How does an antibody grip a surface that mixes both charges with grease? This site on the TUG ubiquitin-like domain-containing protein from Onchocercidae sets that problem. Basic Arg25, Lys26 and Lys34 lie close to acidic Glu29, Glu30 and Asp38, with Leu33, Cys32 and the Gly36-Phe37 loop among them. A binder has to match each charge with its opposite and still cover the greasy patch.

Target sequence: MNSVTVICPNSRRCVVKVTPSTQLRKILEEACLKQGFDISTHHLKHQNHTLDLALPFRLTGLPNNATVEMVQSTNVVGGVPVQIHIALQVCL

The binder is an antibody Fv, a heavy and a light variable domain, each numbered sequentially from its first residue.

Starting design: VH: EVQLVESGGGLVQPGGSLRLSCATSGFLFDWHHMSWVRQPPGKALEWLGFIKDELDGETTEYSASVKGRFSISRDNSQSILYLQMNTLRAEDSATYYCARGFSKRGFFKYWGQGTSVTVSS VL: DIVMTQSPSSLAVSAGEKVTMSCKSSQSLFDEDLDQDGLAWYQQKPGQSPKLLIYWASRRQSGVPDRFTGSGSGTDFTLTINGVQAEDLAVYYCKQNDTPLTFGGGTKLELK

In silico complex, binder last:
Amino acid sequence: MNSVTVICPNSRRCVVKVTPSTQLRKILEEACLKQGFDISTHHLKHQNHTLDLALPFRLTGLPNNATVEMVQSTNVVGGVPVQIHIALQVCL
Amino acid sequence: EVQLVESGGGLVQPGGSLRLSCATSGFLFDWHHMSWVRQPPGKALEWLGFIKDELDGETTEYSASVKGRFSISRDNSQSILYLQMNTLRAEDSATYYCARGFSKRGFFKYWGQGTSVTVSS
Amino acid sequence: DIVMTQSPSSLAVSAGEKVTMSCKSSQSLFDEDLDQDGLAWYQQKPGQSPKLLIYWASRRQSGVPDRFTGSGSGTDFTLTINGVQAEDLAVYYCKQNDTPLTFGGGTKLELK
Repeated sequence: MNSVTVICPNSRRCVVKVTPSTQLRKILEEACLKQGFDISTHHLKHQNHTLDLALPFRLTGLPNNATVEMVQSTNVVGGVPVQIHIALQVCL
Repeated sequence: EVQLVESGGGLVQPGGSLRLSCATSGFLFDWHHMSWVRQPPGKALEWLGFIKDELDGETTEYSASVKGRFSISRDNSQSILYLQMNTLRAEDSATYYCARGFSKRGFFKYWGQGTSVTVSS
Repeated sequence: DIVMTQSPSSLAVSAGEKVTMSCKSSQSLFDEDLDQDGLAWYQQKPGQSPKLLIYWASRRQSGVPDRFTGSGSGTDFTLTINGVQAEDLAVYYCKQNDTPLTFGGGTKLELK
């Protein structure tokens, strides 16, 4: 059973169970639910690279016990956060 | 800024139908489950059902009180949530709210102002 | 369906007093996957939409004054207001977070 640890903005850690097919968005959703953050305004980083939330875990290159960071999105267009699209190049 | 605005309420006869809308802005609408909650005058809040986000397949669940009569749908391209109410009864008279949690369902951080539905003969 | 029972149905208190109100569920609200109790408290002032006060039984929503404290676990939950102020006059609802979601009947807080 694989897991990912999310470090949240409040410094709390949230361990999320994953399968190879789990989309990274689901990891963000669970961490947000557990810790009271709005998924519309947050994203995930690993080693200072923004992760593509549409990718399944198996395509990210993340190790089985990876630690990722939840950060508040600062890029807002029309009141809606903008996700960064270059996470496919992150060879984790 | 997250905004939820209900519309479409009004007076309707028993057995009639009405469609409510919830126009949304300020968030990624297709990423969120959306709920309908109602409140009869002077009475408690009642959750009616929800529709899942796009990734989870937009499936619906309903409370027993409205299952089979009410239908929740969404238009992700316009960011609008709908409640189709059929076979209306006097006990369906209430203020109707749309609501959104801070992640999936459950903890409703955002509410609309409500739209009033009155079912009377 | 999980039945939520709130008591008392109404309270009358003087400003500055400590208020407690009860919410009991017909079955445990403990979520084993999330290791927390799926219970929320909402405040509804006259003519307004509900406002989330407390989530996960005891976590205060942003912007909620620290005089509001949620406590309890399992089937027995309490909302405490330590030093009631005039703006706290409202109906308070608990809600459990397992589908189908169900609210309690509410506790109306009034000023003597």

The structures are computer models, and every effect on binding given here is likewise calculated from the modelled interface, not measured at the bench. The starting design is the first parent. A substitution carries forward only when its design replaces the parent.

What happens to binding if we go with heavy G26R/D56Y/F102L?

Result: It is predicted to get much weaker, so the parent stays. In the parent, heavy Asp56 (CDR-H2) forms a salt bridge with target Lys26, while heavy Phe102 (CDR-H3) covers Leu33 and Gly36 and pairs backbone to backbone with Ile39. Heavy Gly26 (CDR-H1) only grazes Gly79. The model finds no reliable placement for the variant, so its new contacts can't be read. One likely factor is that Tyr56 has no negative charge to offer Lys26.

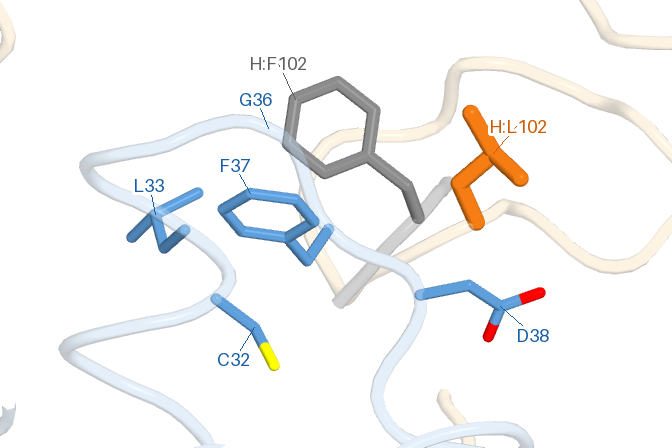
Heavy F102L with target residues Cys32, Leu33, Gly36, Phe37 and Asp38; the old side chain is gray, the new one orange and the target blue. Throughout, dashed lines are the polar contacts of just the one model drawn; only those that persist from model to model count as bonds in the text.

Relative to the parent, is the heavy L28P/W31Y/H32Y variant a tighter or a looser binder of the target?

Result: Much looser, by prediction, and the parent is kept. All three positions are in CDR-H1. In the parent, heavy Leu28 rests on Val80, Trp31 covers Arg25 and Leu53 while its backbone hydrogen-bonds to Arg25, and His32 touches Ile39 and hydrogen-bonds to Ser40. No dependable docked arrangement emerges for the variant. Tyr31 is smaller than Trp, which may leave less cover over Arg25 and Leu53, but the three changes can't be separated.

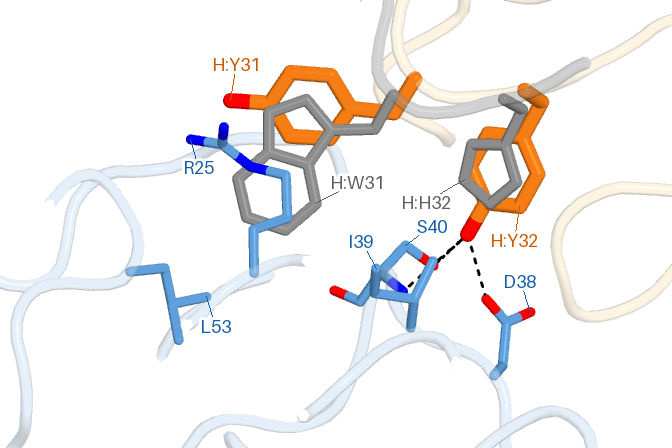
Heavy H32Y and W31Y with target residues Arg25, Asp38, Ile39, Ser40 and Leu53.

What happens to binding in the heavy F102Y/S103F, light L34F variant?

Result: It likely goes down, and by a lot; the parent remains. Heavy Phe102 and Ser103 are neighbors in CDR-H3. Ser103 hydrogen-bonds to the backbone of Glu29 and sits against Cys32 and Leu33. Light Leu34 (CDR-L1) lies on Glu30, Leu33 and Lys34. The variant's pose is too uncertain to interpret. Phe103 is far bulkier than Ser and can't make its hydrogen bond, a plausible part of the trouble.

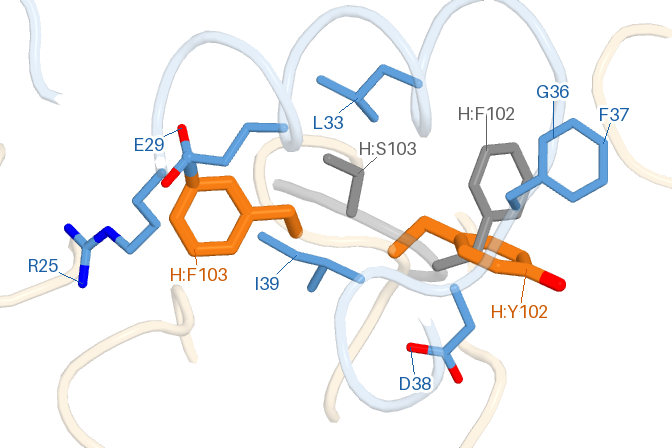
Heavy F102Y and S103F with target residues Arg25, Glu29, Leu33, Gly36, Phe37, Asp38 and Ile39.

What happens to binding if we go with heavy F27W/L28V/L55R?

Result: Binding is predicted to become much weaker, and the parent holds. Heavy Leu55 (CDR-H2) lies across Gln23, Arg25 and Lys26; in CDR-H1, Phe27 just brushes Ser40 and Leu28 rests on Val80. The model can't place the variant with confidence. Arg55 would bring a positive charge to a spot beside two basic target residues, so repulsion is a reasonable suspect.

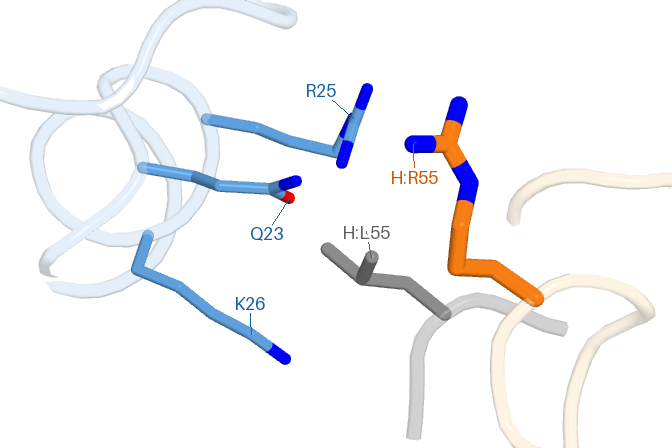
Heavy L55R with target residues Gln23, Arg25 and Lys26.

Relative to the parent, is the heavy D30Y/L55I, light D33Y variant a tighter or a looser binder?

Result: Looser by a wide margin, according to the model, so nothing carries forward. Leu55 again covers Gln23, Arg25 and Lys26. Heavy Asp30 (CDR-H1) has slight contact with Arg25, and light Asp33 (CDR-L1) has slight contact with Lys34. The docked position is lost, and no new contact can be trusted. Two of the changes remove negative charges near basic target residues, which may weaken the attraction.

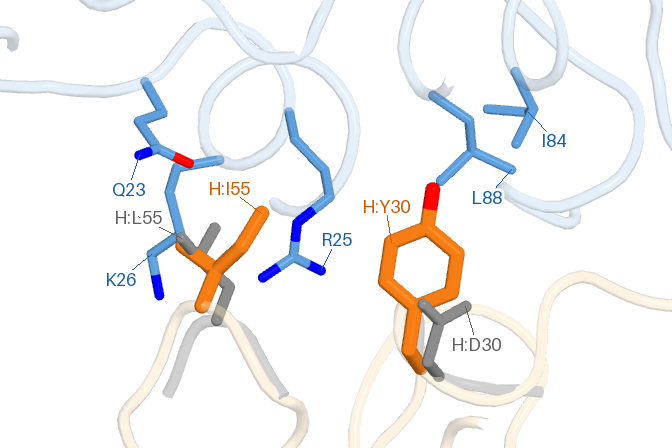
Heavy L55I and D30Y with target residues Gln23, Arg25, Lys26, Ile84 and Leu88.

What happens to binding in the heavy R100H/K104H, light Y55H variant?

Result: It likely drops sharply, and the parent stands. In CDR-H3, heavy Arg100 forms a salt bridge with Asp38, while Lys104 lies along Glu29 with its charge uncomfortably near Lys26. Light Tyr55, a framework residue, sits on Gly36. The variant gives no trustworthy pose. His is usually less fully charged than Arg, so a weaker hold on Asp38 is one possible reason.

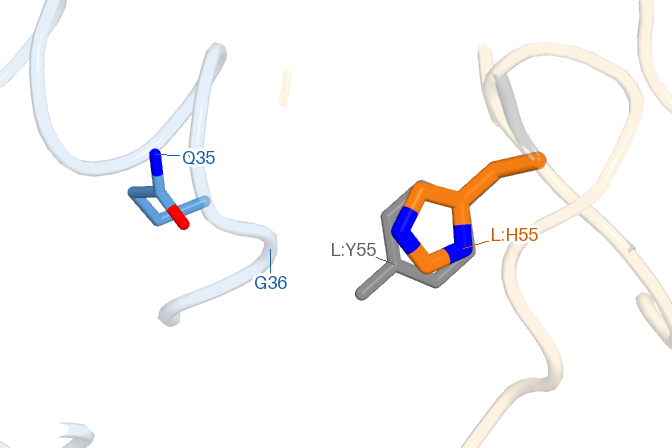
Light Y55H, laid onto the earlier design's pose, with target residues Gln35 and Gly36.

What happens to binding if we go with heavy L55W alone?

Result: It gets much weaker, in the model's estimate, and the parent is retained. Only one residue changes, so the effect belongs to position 55. Leu there covers Gln23, Arg25 and Lys26; with Trp, the model no longer settles on a clear arrangement. Trp is much larger, and the space may simply not admit it.

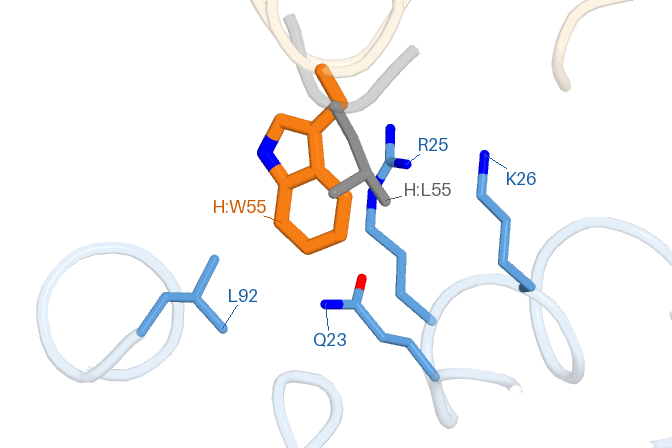
Heavy L55W with target residues Gln23, Arg25, Lys26 and Leu92.

Relative to the parent, is the heavy R100L variant a tighter or a looser binder of the target?

Result: Much looser, as predicted, so Arg100 stays. This is another single substitution. Arg100 pairs with Asp38 through a salt bridge, and the variant has no well-defined pose. Leu is uncharged and can't replace that pairing, which probably leaves Asp38 less well satisfied.

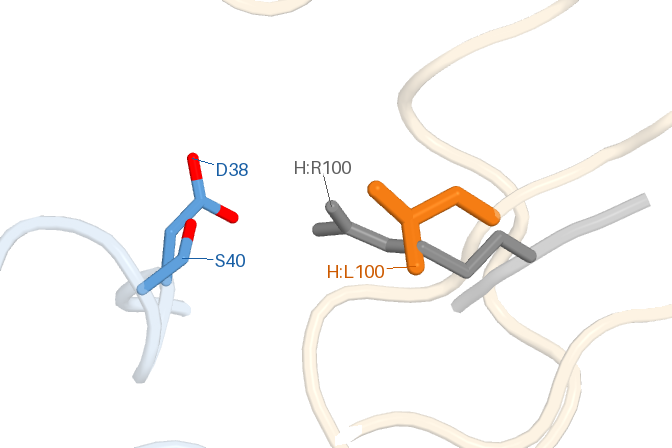
Heavy R100L with target residues Asp38 and Ser40.

What happens to binding in the heavy F102K/S103V, light Y55L variant?

Result: It likely falls a long way, and the parent is unchanged. The parent has Phe102 against Leu33 and Gly36, Ser103 bonded to the backbone of Glu29, and light Tyr55 on Gly36. The variant's placement can't be relied on. Lys102 would put a charge where an aromatic ring meets Leu33, a likely mismatch, though the trio hides each member's share.

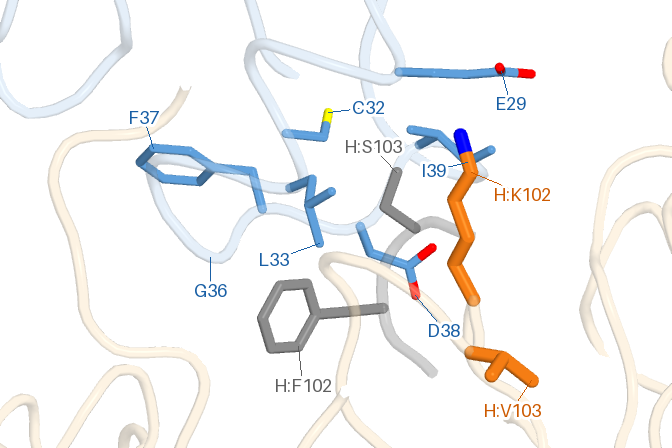
Heavy F102K and S103V, laid onto the earlier design's pose, with target residues Glu29, Cys32, Leu33, Gly36, Phe37, Asp38 and Ile39.

What happens to binding if we go with light L34N?

Result: It improves greatly, by prediction, and this design becomes the new parent, carrying Asn34. Light Leu34 touches Glu30, Leu33 and Lys34; Asn34 keeps only Lys34. Meanwhile heavy Lys104 and Arg105 now reach Leu33, Lys104 is no longer crowded against Lys26, and heavy Lys109 gains a salt bridge with Asp38. A smaller, polar residue may suit this charged edge better and let CDR-H3 settle closer.

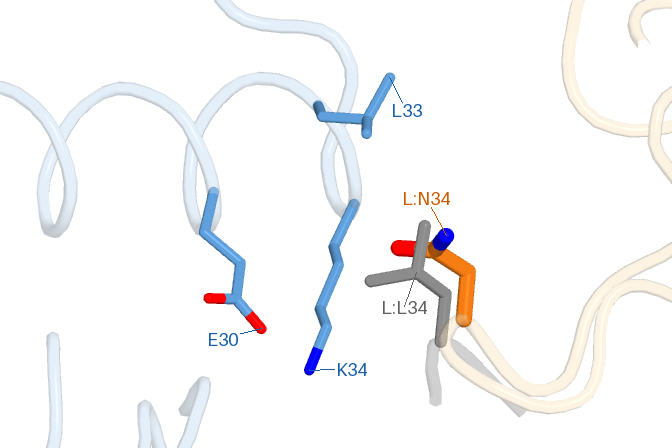
Light L34N with target residues Glu30, Leu33 and Lys34.

Relative to the new parent, is the heavy R100G/Y110P, light W56F variant a tighter or a looser binder?

Result: Far looser, the model suggests, and the parent with Asn34 is kept. Here Arg100 has both its salt bridge with Asp38 and a hydrogen bond to Ser40. Heavy Tyr110 (CDR-H3) also hydrogen-bonds to Asp38, and light Trp56 (CDR-L2) covers Leu33 and bonds to its backbone. The variant can't be docked confidently. Gly100 and Pro110 have no side-chain groups to engage Asp38, which may matter most.

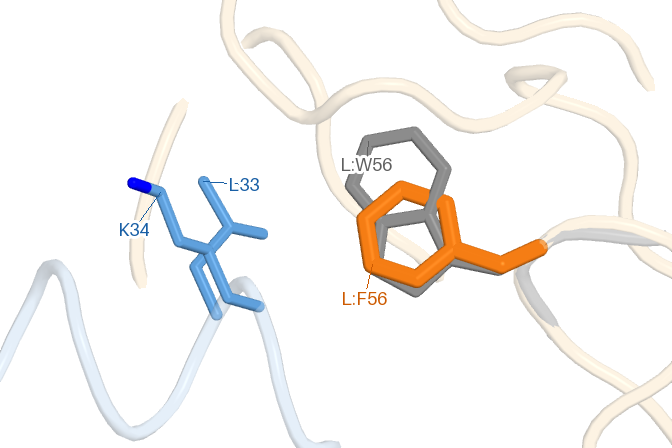
Light W56F, laid onto the earlier design's pose, with target residues Leu33 and Lys34.

What happens to binding in the heavy D56E variant?

Result: It likely goes down, plainly but not drastically, so Asp56 stays. Glu is the same charge on a longer side chain. It keeps the salt bridge with Lys26 and the strain of sitting near Glu29. The losses are elsewhere: Lys104 leaves Leu33 and Lys109 loses its salt bridge with Asp38. Those losses could account for the drop, though how one extra carbon leads to them is unclear.

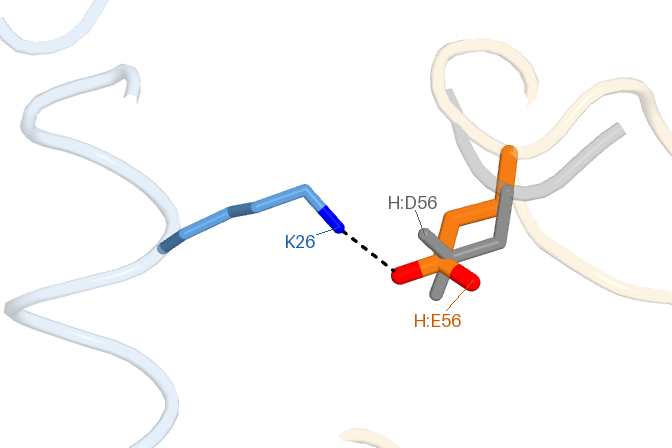
Heavy D56E with target residue Lys26.

What happens to binding if we go with heavy D56E/S103A/K104S?

Result: It gets better, by prediction, and all three substitutions enter the new parent. Glu56 keeps its salt bridge with Lys26 and now lies against it too. Ala103 gives up the hydrogen bond to Glu29's backbone but still covers Cys32 and Leu33. Ser104 keeps its contact with Glu29 but not Leu33, and Phe102 loses Phe37. Smaller side chains may ease the fit of CDR-H3, yet no single change can claim the gain.

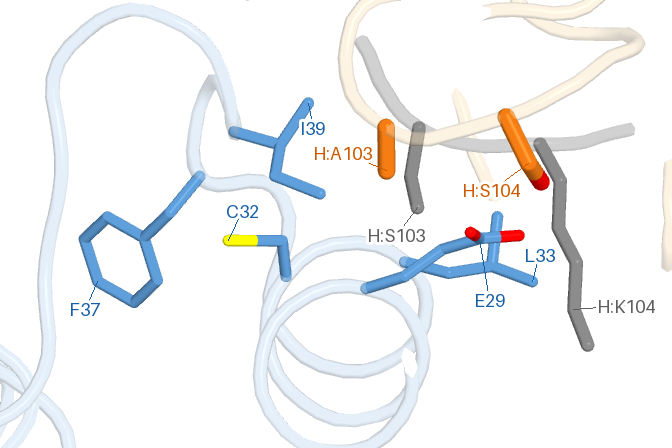
Heavy S103A and K104S with target residues Glu29, Cys32, Leu33, Phe37 and Ile39.

Relative to this parent, is the heavy F27M/H33W, light L101Y variant a tighter or a looser binder?

Result: Tighter, by prediction, and the three substitutions are carried forward. None makes much direct contact: Met27 loses Phe27's faint touch on Ser40, Trp33 (CDR-H1) grazes Lys26 where His33 grazed Glu29, and light position 101 (CDR-L3) has no steady contact before or after. Phe102 leaves Leu33, and light Arg59 loses its bond to Gln35. Heavy Arg105 gains a salt bridge with Glu29, an opposite-charge pairing that may help, but the contacts don't fully explain the gain.

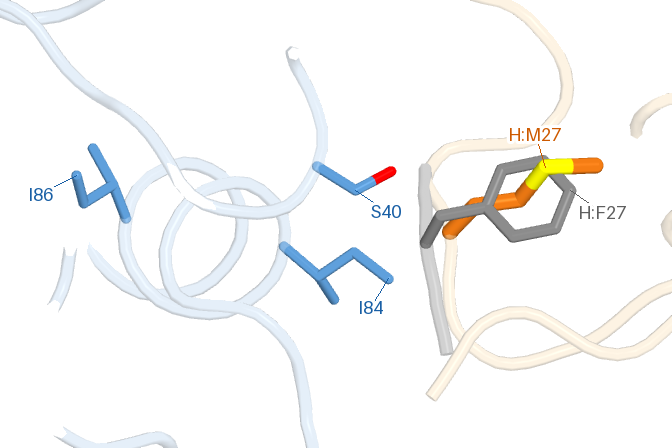
Heavy F27M with target residues Ser40, Ile84 and Ile86.

What happens to binding in the heavy S104Y variant?

Result: It likely goes down, and steeply, so Ser104 stays. Tyr104 still lies on Glu29, and Phe102 even regains Leu33. Against that, Trp31 loses Ala54 and Arg100 loses its hydrogen bond to Ser40. The bulk of Tyr may disturb the neighboring loops, but these modest changes don't really account for so large a fall.

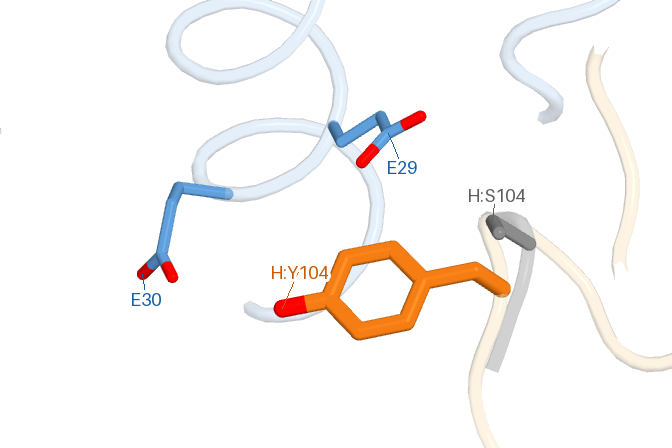
Heavy S104Y with target residues Glu29 and Glu30.

What happens to binding if we go with heavy W31Q/L55N, light N34G?

Result: Binding is predicted to get weaker, a plain loss, and the parent is kept. Trp31 covers Arg25, Leu53, Ala54 and Gln83; Gln31 keeps only Arg25, with a hydrogen bond. Asn55 bonds to Gln23 but gives up Arg25 and Lys26, and light Gly34 barely meets Lys34. Heavy Asp53 loses its salt bridge with Arg25 and light Trp56 its cover of Leu33, while Arg105 gains Glu30. Lost nonpolar surface is a likely cause, shared among the changes.

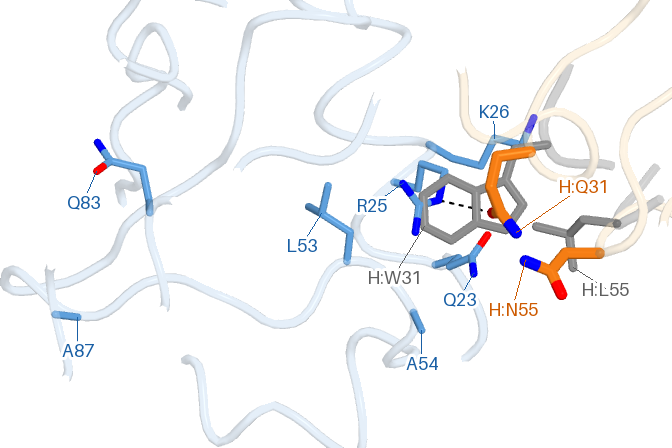
Heavy W31Q and L55N with target residues Gln23, Arg25, Lys26, Leu53, Ala54, Gln83 and Ala87.

The best design overall is therefore the last parent: the start plus heavy F27M/H33W/D56E/S103A/K104S and light L34N/L101Y. It is predicted to bind far better than the start.

Final design: VH: EVQLVESGGGLVQPGGSLRLSCATSGMLFDWHWMSWVRQPPGKALEWLGFIKDELEGETTEYSASVKGRFSISRDNSQSILYLQMNTLRAEDSATYYCARGFASRGFFKYWGQGTSVTVSS VL: DIVMTQSPSSLAVSAGEKVTMSCKSSQSLFDEDNDQDGLAWYQQKPGQSPKLLIYWASRRQSGVPDRFTGSGSGTDFTLTINGVQAEDLAVYYCKQNDTPYTFGGGTKLELK

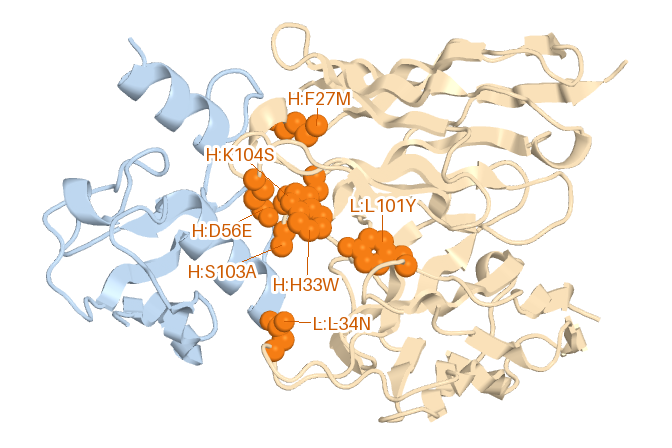
The whole final complex, target pale blue and binder pale orange, with the side chains that differ from the start as orange spheres.

What does this target want from a binder? The predictions favor matched charges around a nonpolar center. Heavy Arg100 should stay basic to hold Asp38; losing it alone is costly. Heavy 53 and 56 suit acids facing Arg25 and Lys26, though Glu56 helps only alongside other changes. Heavy Leu55 fits as a mid-sized nonpolar residue: Trp alone fails there, and Arg, Ile and Asn appear only in losing groups. Heavy Trp31 and Phe102 seem best left large and aromatic, though neither is tested alone. Heavy 103 appears to want something small, since Ala sits in a winning group and Phe and Val in losing ones. Heavy 104 accepts Ser but not Tyr. Light 34 prefers Asn to Leu, the clearest single gain, while light Trp56 and Tyr55 are safer kept. Above all, avoid bulk where CDR-H3 meets Glu29 and Leu33, and avoid placing positive charge beside Arg25 and Lys26.